The target was the CENP-V/GFA domain-containing protein from Sistotremastrum.

Target sequence: MSTPAAAEPASQTYKGHCHCGKFAYEFKHPSLDEYKAMTCNCSICSRKAYVHSKFLPVDDITFTSGSREELSKYIWKNGVVHHLFCPVDGCAVGAYVAPQNAMSINLNNVEDIDIAKVDKFMNNGKDS

Starting minibinder sequence: GEESKKRLLEKIMKLASYLFSMYEGQYPEEIEEIKEEFRKDVEEAIEKKLSLEEIAEEVADLYFERMRPFLSANGEKSRENLIKNLLKLLSQ

Nothing was measured in the laboratory; all structures and outcomes were computational predictions.

## Variant 1: positions 69 and 70

Two binder loop residues were mutated, P to K at position 69 and F to V at position 70. F70 had rested against target P4, which binder P69 only grazed. The pair was predicted to be a wash, and the starting design remained the incumbent. Neither new residue held a lasting contact, and binder Y27 also left target P4, suggesting that contact with this proline contributed little.

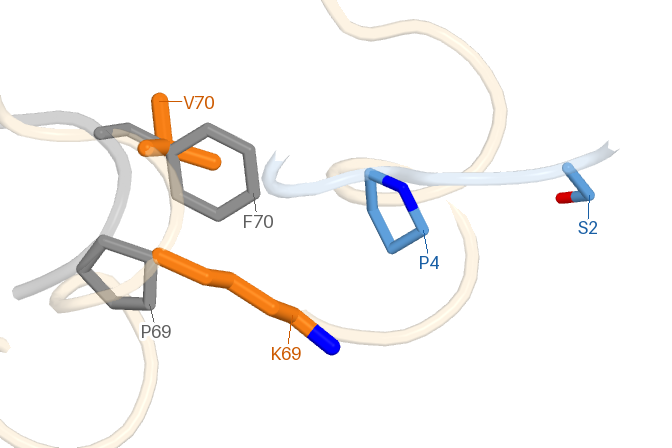
P to K at position 69 and F to V at position 70 beside target S2 and P4, with old side chains gray, new ones orange and target residues blue. These views use one predicted model apiece and draw its polar contacts as dashes; a bond that most other predictions lack is treated as absent in the text.

## Variant 2: position 26

The mutation was Q to N at position 26, in helix 1. The glutamine had hydrogen-bonded to the backbone of target K36 and lain against target F121. With asparagine in place, the binder was predicted to outperform the incumbent, and the mutation was carried forward.

N26 kept the backbone bond but settled against target Y35 and K36. Binder M22 gained contact with target M38, and binder Y27 formed a hydrogen bond to target E8, although binder M22 and Y23 lost their hold on target Q100. An amide shorter by one methylene may have let this end of the helix seat better.

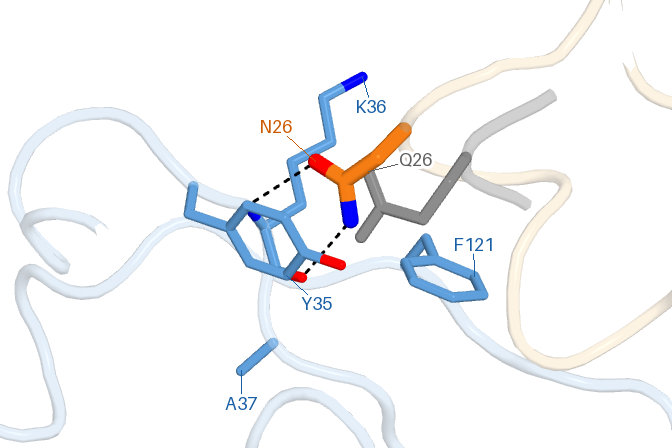
Q to N at position 26, with target Y35, K36, A37 and F121.

## Variant 3: positions 25 and 81

G to Q at position 25 was combined with N to M at position 81. G25, in helix 1, had brushed target K36 and F121. Binder N81, in helix 4, had hydrogen-bonded to target Y96 and the backbone of target A98. The pair produced much weaker predicted binding and was dropped.

Binder Q25 lay against target F121, and binder M81 still touched target A98 but could not replace the amide's hydrogen bonds. Helix 1 also lost contacts with target M38, V80 and N123. Either mutation could have been responsible.

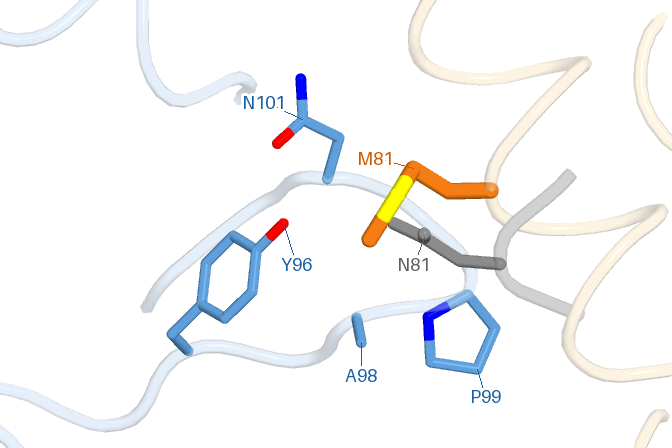
N to M at position 81, with target Y96, A98, P99 and N101.

## Variant 4: positions 30 and 82

This variant carried E to A at position 30, in helix 2, and L to N at position 82, in helix 4. E30 had no persistent target contact, whereas L82 sat against target P99. Computationally, it bound unfavorably compared with the incumbent, which was retained.

Binder A30 grazed target S2, and binder N82 stayed on target P99. Among other shifts, binder Y18 left target V80. A polar amide plausibly suited the proline ring less well than leucine, though that mutation was not tested alone.

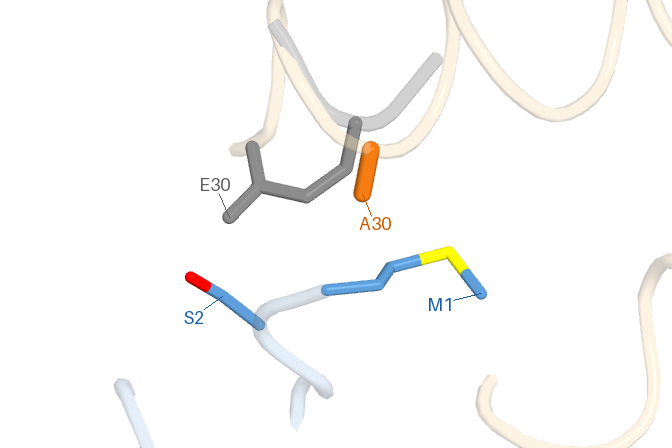
E to A at position 30, with target M1 and S2.

## Variant 5: positions 25 and 77

G to V at position 25 accompanied K to T at position 77. The glycine had skimmed target K36 and F121, and the helix 4 lysine had contacted target N101. Judged against the incumbent, the pair conferred greatly diminished predicted binding and was not kept.

Valine pressed against target K36 and F121, while threonine preserved the lysine's contact. As in variant 3, binder S21 lost its hydrogen bond to target N123 and binder M22 left target M38. The shared losses suggested that a larger residue at position 25 displaced helix 1, although neither variant isolated the effect.

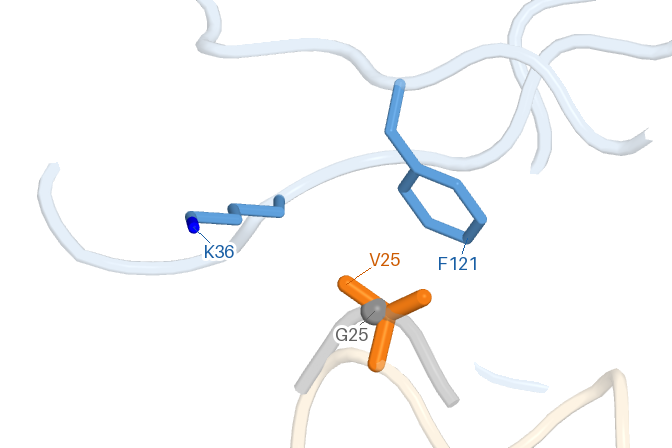
G to V at position 25, with target K36 and F121.

## Variant 6: positions 34 and 67

The mutations were I to L at position 34, in helix 2, and M to Q at position 67, in a loop. Neither original residue had consistently touched the target. By prediction, the pair was an improvement, and both mutations joined N26 in the new incumbent.

The new residues also stayed off the target. Elsewhere, binder Y23 and the backbone of binder L19 gained hydrogen bonds to target Q100, while binder Y63 and L71 loosened from it. Binder Y27 gained contact with target Y35. The benefit was probably indirect, perhaps through adjusted helix packing, and could not be assigned to either mutation.

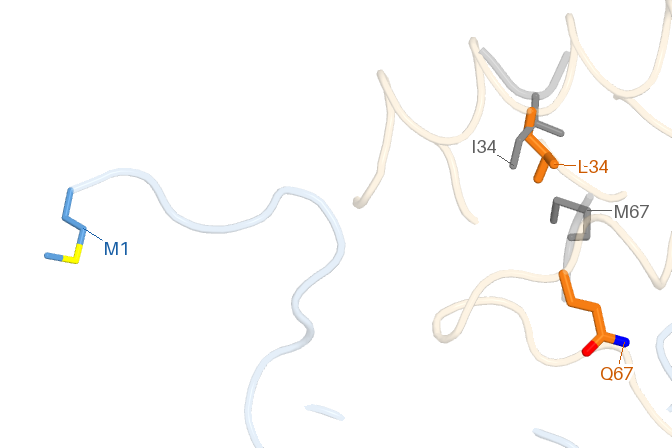
I to L at position 34 and M to Q at position 67, with target M1.

## Variant 7: positions 41 and 78

D to Y at position 41 was paired with S to A at position 78. D41, in helix 2, had lain outside the interface; S78, in helix 4, had touched target Q100 and hydrogen-bonded to its backbone. With both in place, the modelled binder roughly matched the incumbent and did not replace it.

Binder Y41 made no stable contact, and binder A78 nestled against target Q100 and N101. The serine's hydrogen bond was gone, as was that from binder Y23 to target Q100, so neither appeared essential.

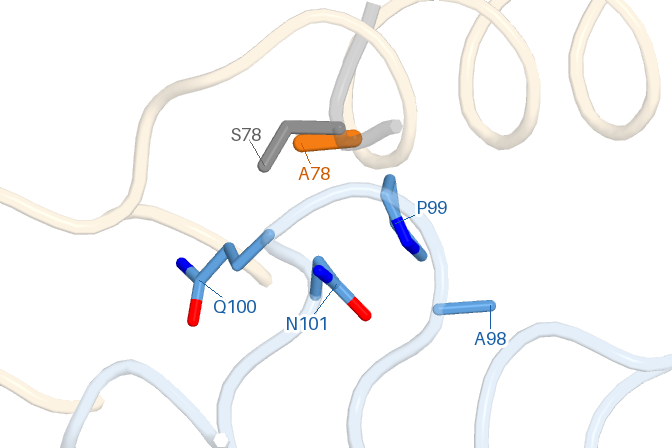
S to A at position 78, with target A98, P99, Q100 and N101.

## Variant 8: position 23

Y to L at position 23 replaced the helix 1 tyrosine that hydrogen-bonded to target Q100. It produced far weaker computed binding, and the tyrosine was retained. L23 had no lasting target contact, binder L19 lost its backbone bond to target Q100, and binder Y27 no longer rested on target A6 and E8. Because variants 2 and 7 had tolerated loss of the tyrosine's hydrogen bond, the ring's support of neighboring residues was the likelier requirement.

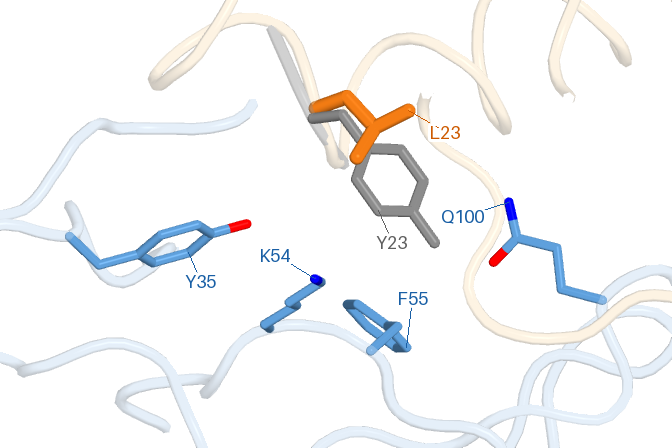
Y to L at position 23, with target Y35, K54, F55 and Q100.

## Variant 9: position 78

S to Y at position 78 exchanged the serine bonded to the backbone of target Q100. Computationally, this variant bound very unfavorably compared with the incumbent and was discarded.

Y78 reached target P57, Q100 and N101, and binder K77 gained a salt bridge to target D59. However, binder L19 and Y23 lost their hydrogen bonds to target Q100. Given that alanine had been tolerated, the bulky ring probably crowded this site.

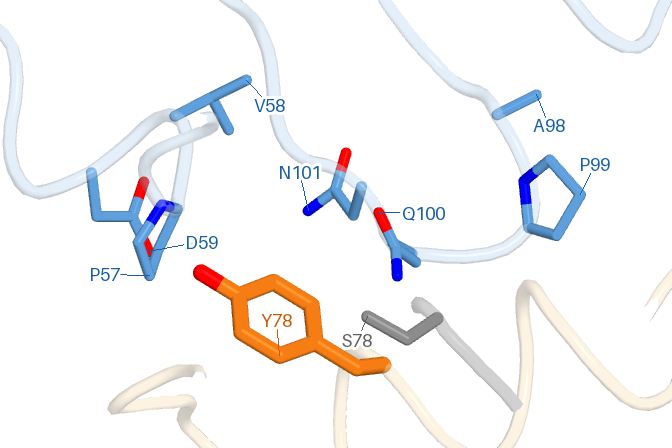
S to Y at position 78, with target P57, V58, D59 and A98 through N101.

## Variant 10: position 22

M to T at position 22 altered a helix 1 residue that lay across target M38, F55 and V97. Judged against the incumbent, it conferred sharply reduced predicted binding and was not adopted. Threonine reached only F55 of this target patch, and binder Y23 lost its bond to target Q100. The short, branched, partly polar side chain was presumably unable to cover the hydrophobic surface that flexible methionine had spanned.

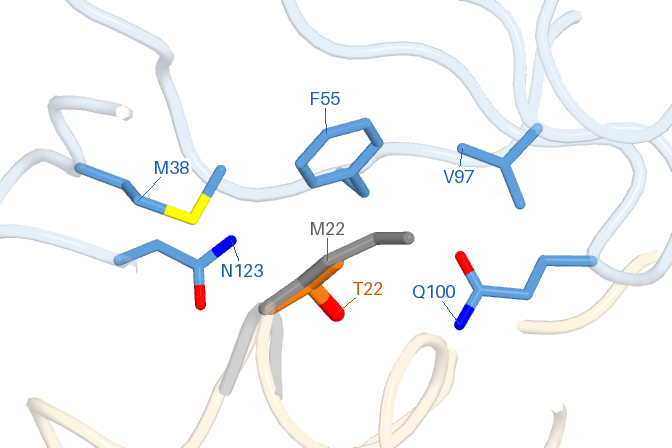
M to T at position 22, with target M38, F55, V97, Q100 and N123.

## Variant 11: position 63

Y to N at position 63 changed a helix 3 residue in only marginal contact with target Q100. The mutation was predicted to be a large setback, and the incumbent stood.

N63 had no regular target contact. Binder F70 left target E8, and binder S72 moved from target F55 and L56 to target P99. The tyrosine's own contact did not explain so large an effect; its ring may have braced the loop carrying those binder residues.

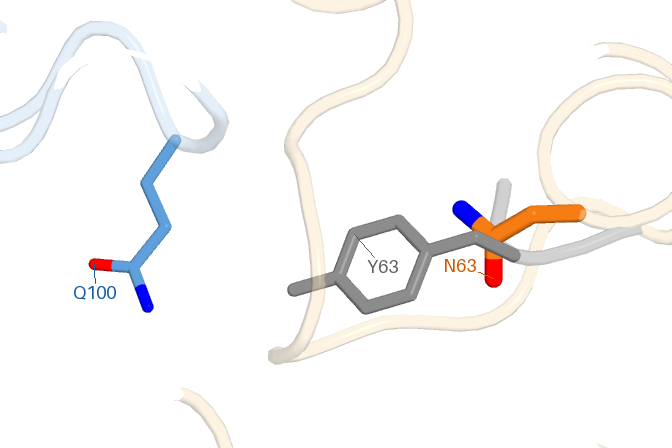
Y to N at position 63, with target Q100.

## Variant 12: position 14

The mutation was K to R at position 14, where the helix 1 lysine touched target S128. With arginine in place, the binder was predicted to perform about as well as the incumbent, which was kept. R14 made the same contact, consistent with either long, positively charged side chain serving here.

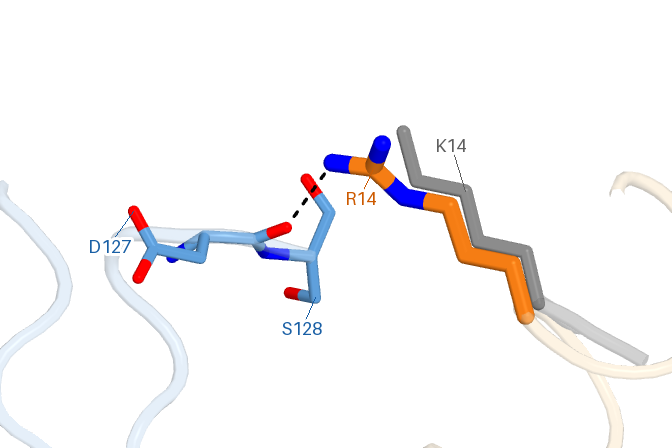
K to R at position 14, with target D127 and S128.

## Variant 13: position 27

Y to F at position 27 removed the hydroxyl from a loop tyrosine that contacted target A6, E8 and Y35 and hydrogen-bonded to E8. It left computed binding essentially unaltered and was not carried forward. F27 remained against target A6 and E8 without the hydrogen bond or the target Y35 contact, implying that both were dispensable.

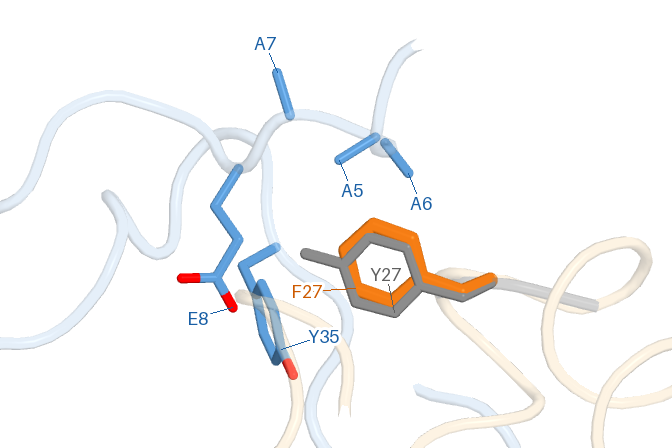
Y to F at position 27, with target A5 through E8 and Y35.

## Variant 14: positions 23 and 82

Y to F at position 23 was combined with L to F at position 82. The tyrosine had hydrogen-bonded to target Q100, and the leucine had rested on target P99. In the computation, the variant bound less favorably than the incumbent and was set aside.

Binder F23 only skimmed target Y35, F55 and Q100, while binder F82 remained on target P99. Binder L71 gained contact with target L56 and P57, but binder S72 lost its bond to the target F55 backbone. The missing hydroxyl, the added bulk at position 82, or both may have contributed.

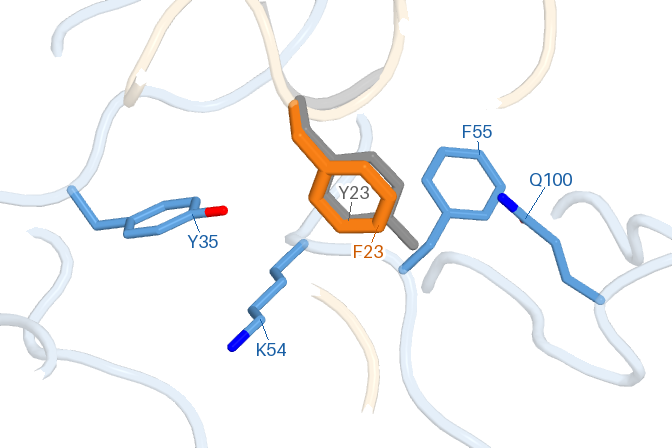
Y to F at position 23, with target Y35, K54, F55 and Q100.

## Variant 15: position 88

K to N at position 88 replaced a helix 4 lysine that leaned on target N78. Judged against the incumbent, it conferred no appreciable change in predicted binding, and lysine stayed. The shorter asparagine made only glancing contact with target N78, suggesting that this peripheral interaction mattered little.

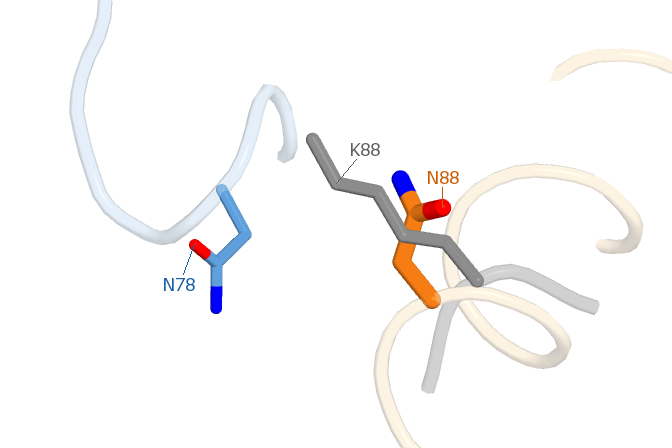
K to N at position 88, with target N78.

## Variant 16: position 27

Y to K at position 27 substituted the loop tyrosine lying against target A6, E8 and Y35. It was likely a major setback, according to the prediction, and was not kept. The variant could not be placed reliably on the target, so no contacts were available to explain the result. The tolerance of phenylalanine suggested a need for a ring or similar hydrophobic bulk, which lysine lacked despite carrying a charge opposite to that of target E8.

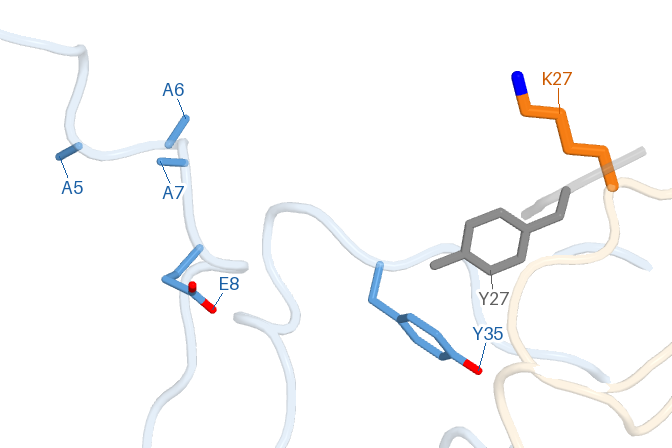
Y to K at position 27, with target A5 through E8 and Y35.

## Variant 17: position 19

L to H at position 19 changed a helix 1 leucine that contacted target P99 and hydrogen-bonded through its backbone to target Q100. With histidine in place, the binder was predicted to underperform the incumbent by a wide margin, and leucine was retained.

H19 lay against target Q100 instead of P99. Binder Y23 traded its bond to target Q100 for one to the target F55 backbone, and binder N85 left target V80. The polar ring probably fitted the nonpolar surface at the proline poorly.

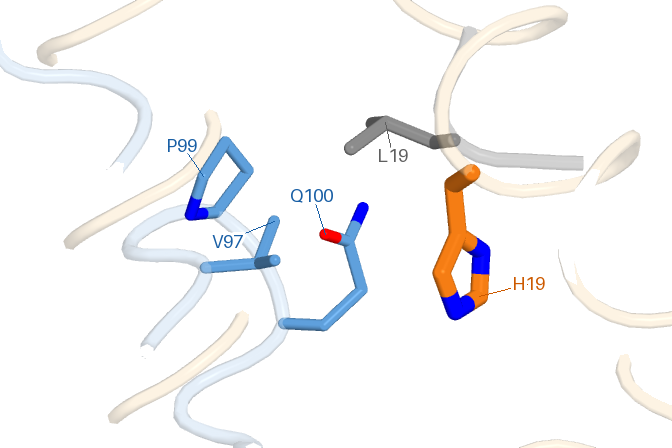
L to H at position 19, with target V97, P99 and Q100.

## Final design and target preferences

The best design was variant 6, carrying Q to N at position 26, I to L at position 34 and M to Q at position 67. It was predicted to bind far better than the starting design, and its interface was modelled with confidence.

Final sequence: GEESKKRLLEKIMKLASYLFSMYEGNYPEEIEELKEEFRKDVEEAIEKKLSLEEIAEEVADLYFERQRPFLSANGEKSRENLIKNLLKLLSQ

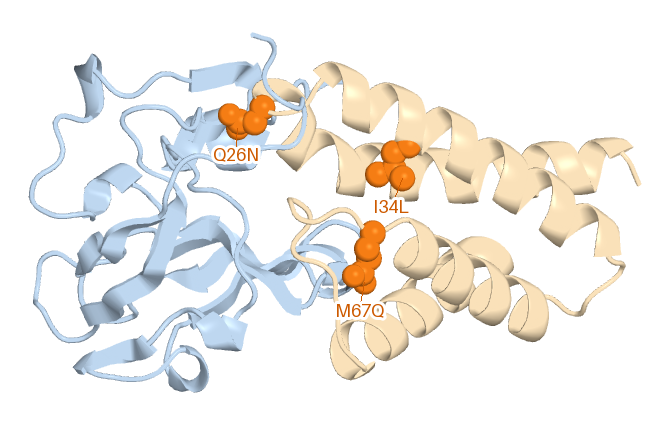
The final complex, with the target pale blue, the binder pale orange and side chains that differ from the start as orange spheres.

The predictions favored an interface carried by binder helices 1 and 4. Its nonpolar contacts placed binder L15 and Y18 on target V80, a long hydrophobic side chain at position 22 across target M38, F55 and V97, and leucines at positions 19 and 82 on target P99. Short amides supplied hydrogen bonds, from binder N26 to the target K36 backbone and from binder N81 to target Y96 and the A98 backbone. In the binder, the predictions also favored tyrosines at 23 and 63, an aromatic ring at 27 and a small residue at 78, while positions 14 and 88 tolerated the substitutions tried.

They disfavored loss of the ring at binder position 23, 27 or 63, a short polar residue at 22, histidine at 19 and bulk at 78. On the less certain evidence of paired mutations, they also favored keeping glycine at 25, asparagine at 81 and leucine, rather than a polar or larger residue, at 82.